Target, the RNA polymerase sigma-70 region 2 domain-containing protein from Mucilaginibacter: MKIYPAGTRISDADLCPLIRCDEKKGAGMLYDAYANFLFLNIMRKVQNRELAERLLEETFKKVWHSIPDYKINKERIYTWMKAIADDLAKHALSQLNK
Starting binder, a nanobody: QVKLEESGGGSVQTGGSLRLTCAASGRSISDAIMGWFRQAPGKEREFVSGISTDGSKSGYADSVKGRFTISRDNAKNTVDLQMNSLKPEDTAIYYCAALVYRRGGIFGGLQFYWGQGTQVTVSS

The two are predicted to dock like this:
Amino acid sequence: MKIYPAGTRISDADLCPLIRCDEKKGAGMLYDAYANFLFLNIMRKVQNRELAERLLEETFKKVWHSIPDYKINKERIYTWMKAIADDLAKHALSQLNK
Amino acid sequence: QVKLEESGGGSVQTGGSLRLTCAASGRSISDAIMGWFRQAPGKEREFVSGISTDGSKSGYADSVKGRFTISRDNAKNTVDLQMNSLKPEDTAIYYCAALVYRRGGIFGGLQFYWGQGTQVTVSS
Repeated sequence: MKIYPAGTRISDADLCPLIRCDEKKGAGMLYDAYANFLFLNIMRKVQNRELAERLLEETFKKVWHSIPDYKINKERIYTWMKAIADDLAKHALSQLNK
Repeated sequence: QVKLEESGGGSVQTGGSLRLTCAASGRSISDAIMGWFRQAPGKEREFVSGISTDGSKSGYADSVKGRFTISRDNAKNTVDLQMNSLKPEDTAIYYCAALVYRRGGIFGGLQFYWGQGTQVTVSS
């Protein structure tokens, strides 16, 4: 599956500062663009739909809070969001094994 | 699709003021997060200012805070950037930008539109 972030010539450096100027609309745009890809990634790891849905919600809450600290020069924004999701999934699986 | 056209650029001395206007056509910008970016010779394009869809919130790069003011008029389909206390470091091509979401879009729905740019030159 190809990821095409909204048309041509969008760079992550241009997206992040602008999208933060509208907290609710910007958060919705980010969710609509990336939620399906993140959900499928989480589902592969936890193999439980209800848990994956909760983890997706937590992922976007953390992404939005953390986006002002995102360092564009180090990684693509999807890769950064996926790292957050992977960490949350790893933690959740660890808690289930207790 | 939206078409963006900037105007108001020009040459001004240090300490002067300019007002840039971005006129949009083809689509209402009321659903768009709008902004201004700039690119100086030999540098990467950088964020200058942005404004929420309803105009209630705005953001600024640290280098322009207190000197620049962004505003929008959704009825006129325009976005303005008032630039006061201009410095030689503000010399750049200024671009209007629109970030929109289109439900059902092939590329995840996020689309970023740019104007052609307007030159601002600040002399010492």
Residues are numbered sequentially along each chain, and every structure and outcome here is a plausible estimate from computation, not a laboratory measurement.

Q: The starting nanobody is the current lead. The first round makes G35A/G109P. Binder G35, in CDR1, only brushes target L18, and G109, in CDR3, has no lasting target contact. What happens to predicted binding?

A: Predicted affinity falls sharply, and the starting design remains the current lead. The model finds no reliable placement for the mutant, so there are no new contacts to read. Proline is much more rigid than glycine and may disturb the CDR3 loop, but G35A came with it, so the blame can't be assigned.

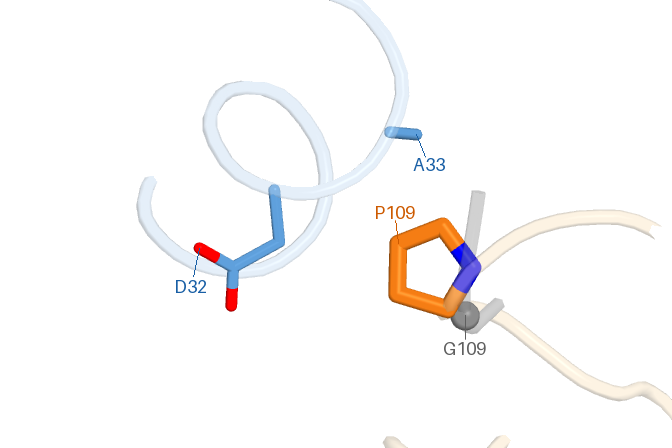
Close-up of G109P with target residues D32 and A33; the old side chain is gray, the new one orange and the target blue. Here and below, any dashes link polar atoms that lie close in one sampled model; some don't hold up in repeat predictions, and the text doesn't count them.

Q: The next round tries L99D/L110M, both in CDR3. In the current lead, L99 rests against target L15 and M29, and L110 against M29 and A33. Do these mutations help?

A: The pair is predicted to be strongly damaging, so neither mutation is kept. Again no dependable pose emerges. A likely reason is that L99D puts a negative charge where a greasy side chain met greasy neighbors, though the part played by L110M is unknown.

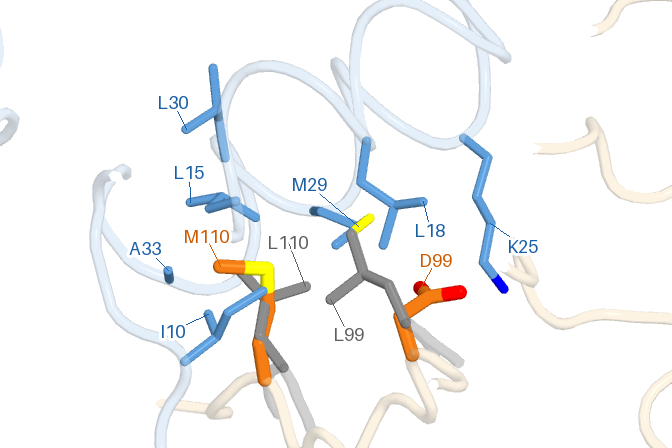
Close-up of L110M and L99D, with target residues including L15, M29 and A33.

Q: Now I33T/S52R. Binder I33, in CDR1, touches target L18, D22 and M29; S52, in CDR2, touches D22. What does the swap to a smaller polar residue and a positively charged one do?

A: The double mutant is predicted to bind worse, and the current lead stands. T33 keeps only L18. R52 does form a salt bridge with D22, but the binder shifts, and neighboring T53 loses its hydrogen bonds to that same D22. The new charge pairing probably fails to repay what is lost around it; which mutation matters more is unresolved.

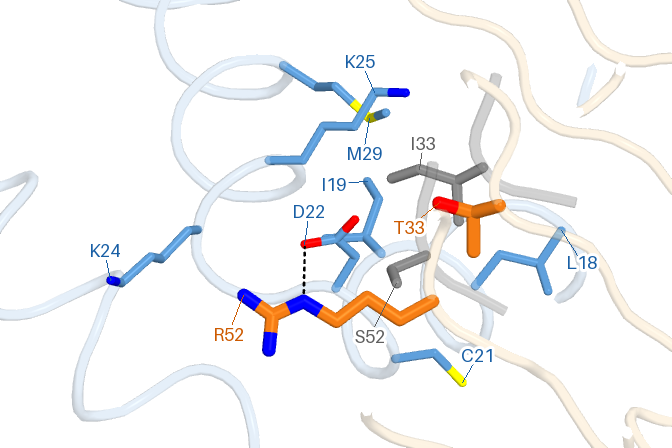
Close-up of I33T and S52R, with target residues including L18, D22 and M29.

Q: This round makes G108P/F112A in CDR3. G108 lies near target D32 and A33 without much contact, while F112 packs against I10, D14 and L18. Is losing the large ring affordable?

A: Predicted affinity increases, and G108P/F112A becomes the current lead. P108 has no steady contact of its own. A112 still touches I10, and its backbone now hydrogen-bonds to T8. Elsewhere, binder K3 reaches P5, L99 reaches I10, and the Y101 side chain hydrogen-bonds to the backbone of D32. The smaller residue may let the loop sit closer to T8, but the two mutations aren't separated here.

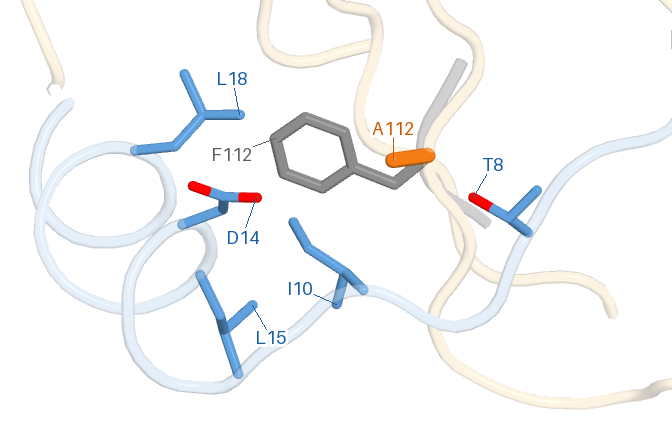
Close-up of F112A, with target residues including T8, I10, D14 and L18.

Q: On the new lead, G26S/L99Y is tried. G26, in CDR1, grazes target Y4; L99, in CDR3, now nestles among I10, L15, L18, I19 and M29. Can a tyrosine take the leucine's place?

A: Computed binding drops by a wide margin, and the lead is unchanged. No trustworthy pose is produced, so the contacts can't explain the result. Tyrosine is bulkier and more polar than leucine, which may suit this greasy pocket poorly, but G26S remains a possible contributor.

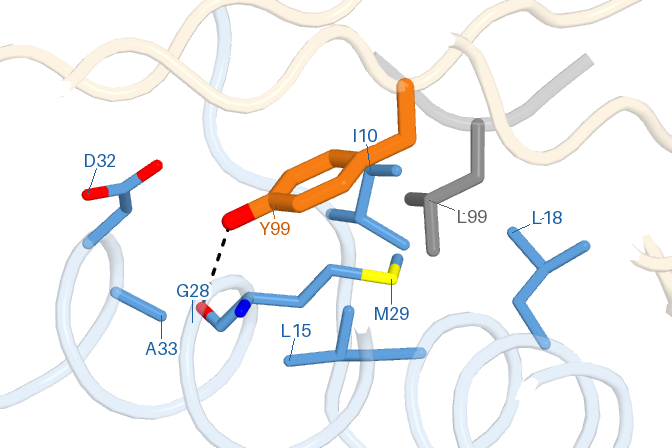
Close-up of L99Y, with target residues including I10, L15, L18 and M29.

Q: L110F/Y113L comes next, both in CDR3. L110 contacts target L15, M29 and A33; Y113 contacts A6 and G7. What follows from adding a ring at one position and removing one at the other?

A: The pair is predicted to be tolerated, with affinity essentially level, so the current lead stays and neither mutation is carried forward. F110 reaches further, adding I19, L30 and Y34, and its backbone pairs with that of I10. L113 keeps both of its predecessor's neighbors. Against this, K3 loses P5, I33 loses M29, and A112 loses part of its hydrogen bonding to T8. Gains and losses plausibly cancel.

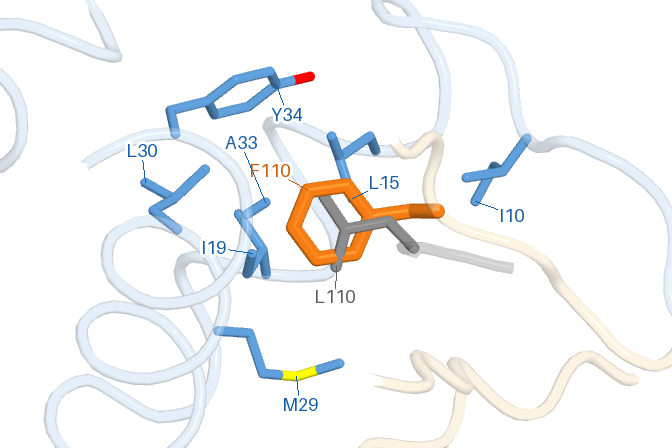
Close-up of L110F, with target residues including I10, L15, M29, A33 and Y34.

Q: L110 is now changed alone, to tyrosine: L110Y. The leucine still packs against target L15, M29 and A33. What does a ring carrying a hydroxyl do here?

A: L110Y is predicted to be advantageous and joins G108P and F112A in the current lead. Y110 keeps the leucine's three neighbors, adds I10 and Y34, and hydrogen-bonds to Y34. A few contacts made by I33, F47 and L99 disappear, while Q1, Y101 and F107 each gain one. The larger, partly polar side chain probably helps by covering more surface and pairing with Y34.

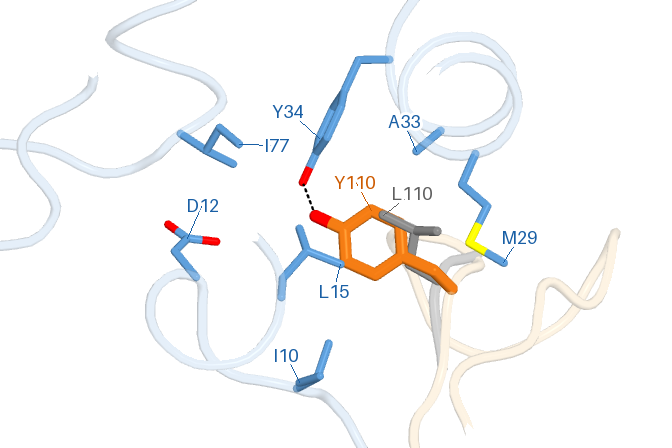
Close-up of L110Y, with target residues including I10, L15, M29, A33 and Y34.

Q: F107G/Q111D alters two more CDR3 positions. F107 packs on target Y34 and F37, and its backbone hydrogen-bonds to R9; Q111 packs on G7. How does the double mutant fare?

A: Predicted affinity collapses, and the lead is kept. Neither G107 nor D111 holds a steady contact with the target, and Q1 and K3 also lose neighbors at Y4 and P5. Glycine can't replace the aromatic surface of F107, which is a likely part of the problem, but this round doesn't separate it from the new negative charge.

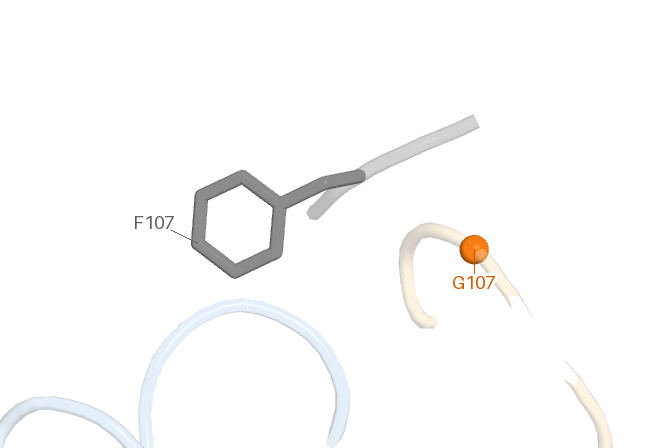
Close-up of F107G, with the old binder laid onto the new pose; no target residue is close enough to be drawn.

Q: T53N/A112H pairs a CDR2 mutation with a CDR3 one. T53 hydrogen-bonds to target D22 through both backbone and side chain and also touches K25. A112 touches I10, and its backbone hydrogen-bonds to T8. What changes?

A: The variant is predicted to bind far worse, and the current lead survives. N53 keeps its backbone bond to D22 and its contact with K25 but loses the side-chain bond. H112 touches R9 and I10 and bonds to the backbone of I10, yet the pairing with T8 is gone and the pose moves. The larger histidine may not fit where alanine did, although T53N could share the cost.

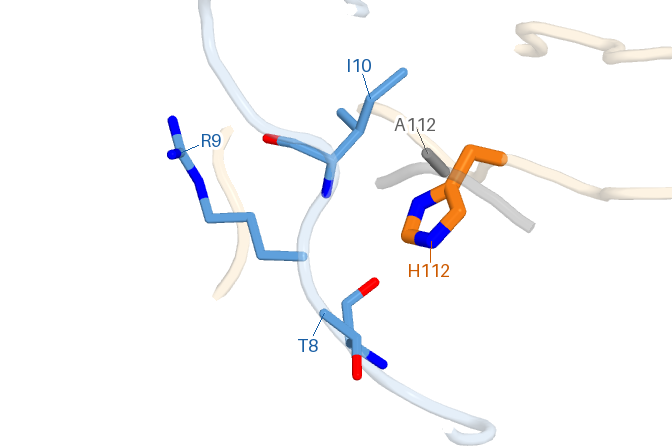
Close-up of A112H with target residues T8, R9 and I10.

Q: Q111D now stands alone. The CDR3 glutamine packs on target G7. Does the acid matter by itself?

A: It does: this single mutation is predicted to be severely damaging, and Q111 stays in the lead. D111 still packs on G7, so its own contact doesn't explain the fall. Q1 loses P5, and Y101 loses A33 and its hydrogen bond to the backbone of D32. The plain difference is a negative charge in place of a neutral side chain, which may be costly to bury here.

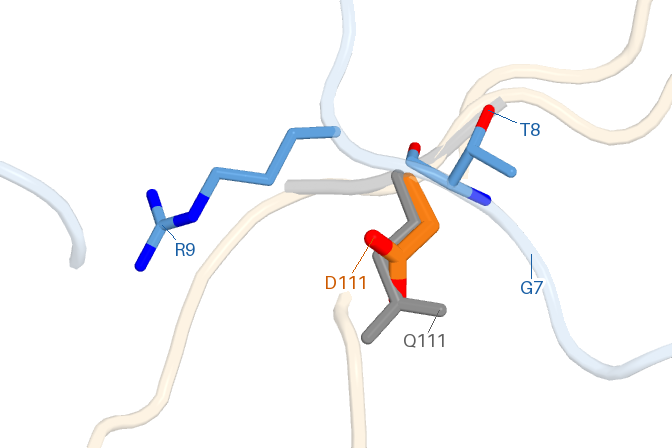
Close-up of Q111D with target residues G7, T8 and R9.

Q: In G59A/A112M, G59, in CDR2, barely meets target C21, while A112 has its backbone bonds to T8 and its contact with I10. Would a longer, greasy side chain at 112 do better?

A: Predicted affinity plunges, so the lead is unaltered. A59 sits much as G59 did. M112 packs on I10, D14 and L18, the same neighbors the original F112 had, but the hydrogen bonds to T8 vanish, the pose shifts, and Q1 and K3 lose contacts. The extra size probably costs more than its packing returns, with G59A as an untested partner.

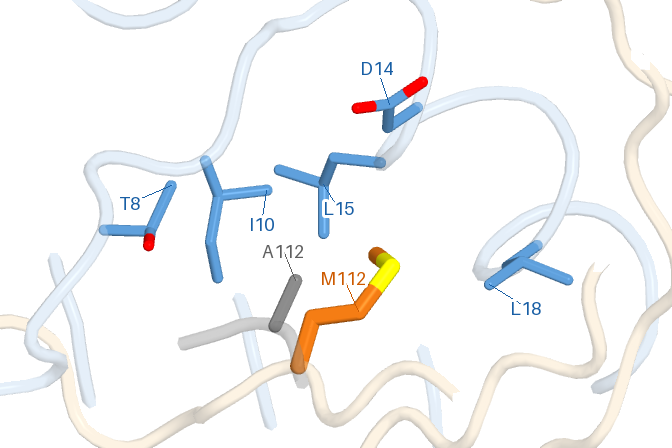
Close-up of A112M, with target residues including T8, I10, D14 and L18.

Q: T53S/P108G is a gentler-looking pair. T53 bonds to target D22 and touches K25; P108, in CDR3, now packs on Y34. What does trimming both do?

A: The pair is predicted to be damaging, though less drastically than the previous round, and the lead holds. S53 keeps every contact of T53. G108 loses Y34 and only skims D32 and A33, while Y110 also loses its packing on Y34 and Y101 loses contacts with D32 and A33. Glycine's smaller size and greater flexibility may loosen this part of the loop, but T53S can't be ruled out.

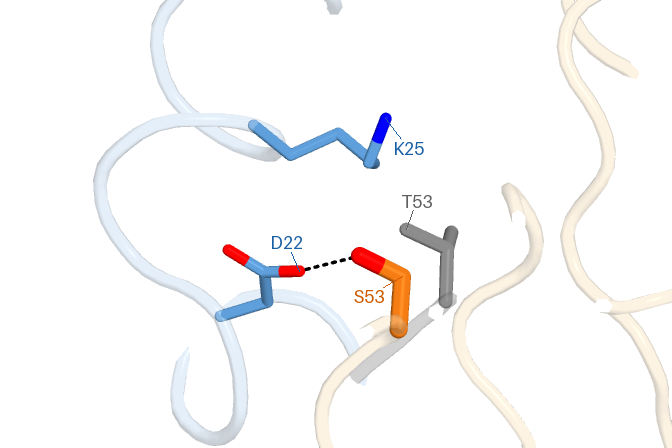
Close-up of T53S with target residues D22 and K25.

Q: G50I is a lone mutation in CDR2. G50 lies close to target L18 and C21 but makes little contact. Is there room for a branched, greasy side chain?

A: Apparently not: G50I is predicted to bind far worse, and glycine is retained. No confident arrangement is modelled, so no new contacts can be described. Crowding is the likely cause, since isoleucine is much bulkier than glycine.

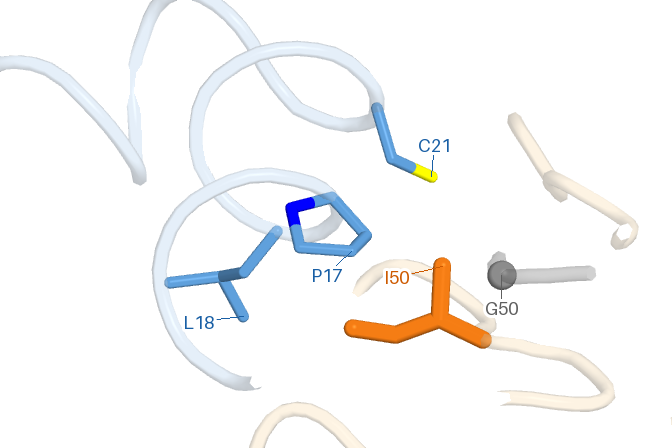
Close-up of G50I with target residues P17, L18 and C21.

Q: G50L/P108L revisits two positions. G50 still sits near target L18 and C21, and P108 still packs on Y34. Does leucine suit either?

A: Together they are predicted to be highly damaging, and the lead doesn't move. The model again fails to settle on a pose. Bulk at position 50 is a reasonable suspect, but P108L may also contribute.

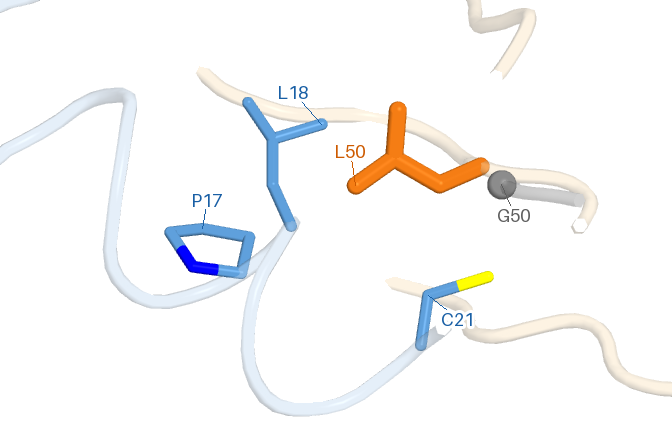
Close-up of G50L with target residues P17, L18 and C21.

Q: P108F tests position 108 alone, replacing the proline that packs on target Y34 with a large aromatic. Is more surface better?

A: Predicted affinity decreases, so P108 remains. F108 finds A33 and F37, but neighboring F107 loses both Y34 and F37, gaining R9 instead. The bulky newcomer seems to displace an aromatic contact already in use.

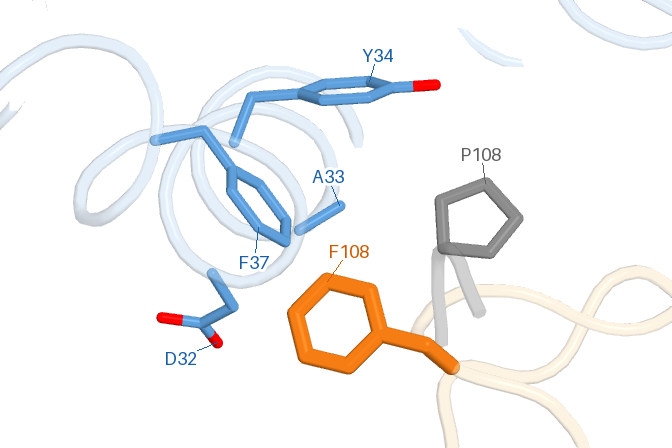
Close-up of P108F with target residues D32, A33, Y34 and F37.

Q: Y101I/Y110V removes two CDR3 tyrosines. Y101 touches target M29, D32 and A33 and bonds to the backbone of D32; Y110 touches I10, L15, M29, A33 and Y34 and bonds to Y34. Can smaller greasy residues cope?

A: The change is predicted to be tolerated, with no clear difference in affinity, so the current lead stays. I101 packs on G28 and M29. V110 keeps I10, L15 and M29, adds L30, and pairs backbone to backbone with I10. F107 and P108 lose Y34, but the Q111 side chain hydrogen-bonds to the backbone of R9. These new contacts may offset the lost ones.

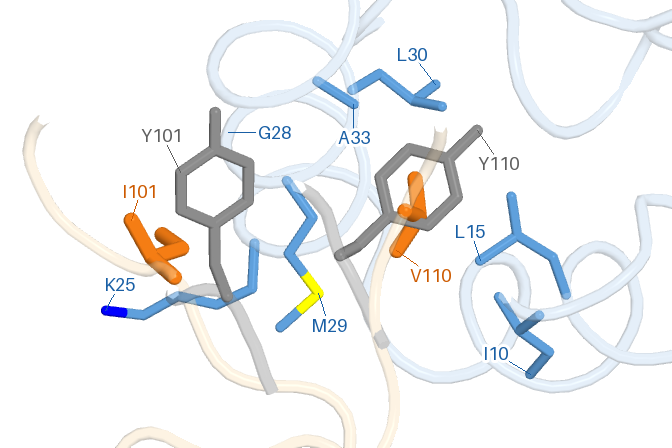
Close-up of Y110V and Y101I, with target residues including I10, G28, M29, L30 and A33.

The overall best is therefore the current lead, carrying G108P, F112A and L110Y. It is predicted to bind far better than the start, with moderate confidence in its interface.
Best design: QVKLEESGGGSVQTGGSLRLTCAASGRSISDAIMGWFRQAPGKEREFVSGISTDGSKSGYADSVKGRFTISRDNAKNTVDLQMNSLKPEDTAIYYCAALVYRRGGIFPGYQAYWGQGTQVTVSS

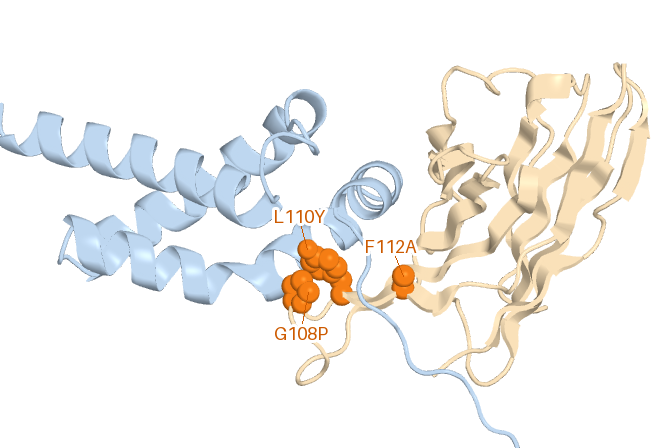
The whole final complex, target pale blue and binder pale orange, with the side chains that differ from the start as orange spheres.

Q: What does this target want from a binder?

A: The predictions favor a CDR3 that covers the greasy target surface around I10, L15, L18 and M29. L99 serves it with a greasy side chain; aspartate and tyrosine there both do badly, though each came with a partner. At 110, tyrosine beats leucine on its own, but the valine result, paired with Y101I, suggests that its bond to Y34 isn't indispensable.

Small alanine looks best at 112, where its backbone can bond to T8; histidine and methionine both fare far worse, again in pairs. Proline is favored at 108: phenylalanine alone is worse, as are glycine and leucine in combination. Position 111 should stay uncharged, since aspartate is strongly damaging even alone.

In CDR2, keep G50 free of bulk, and keep T53 for its bonds to D22, though its replacements were never tested alone. The salt bridge between binder R45 and target D14 is worth preserving too, but no round tests it.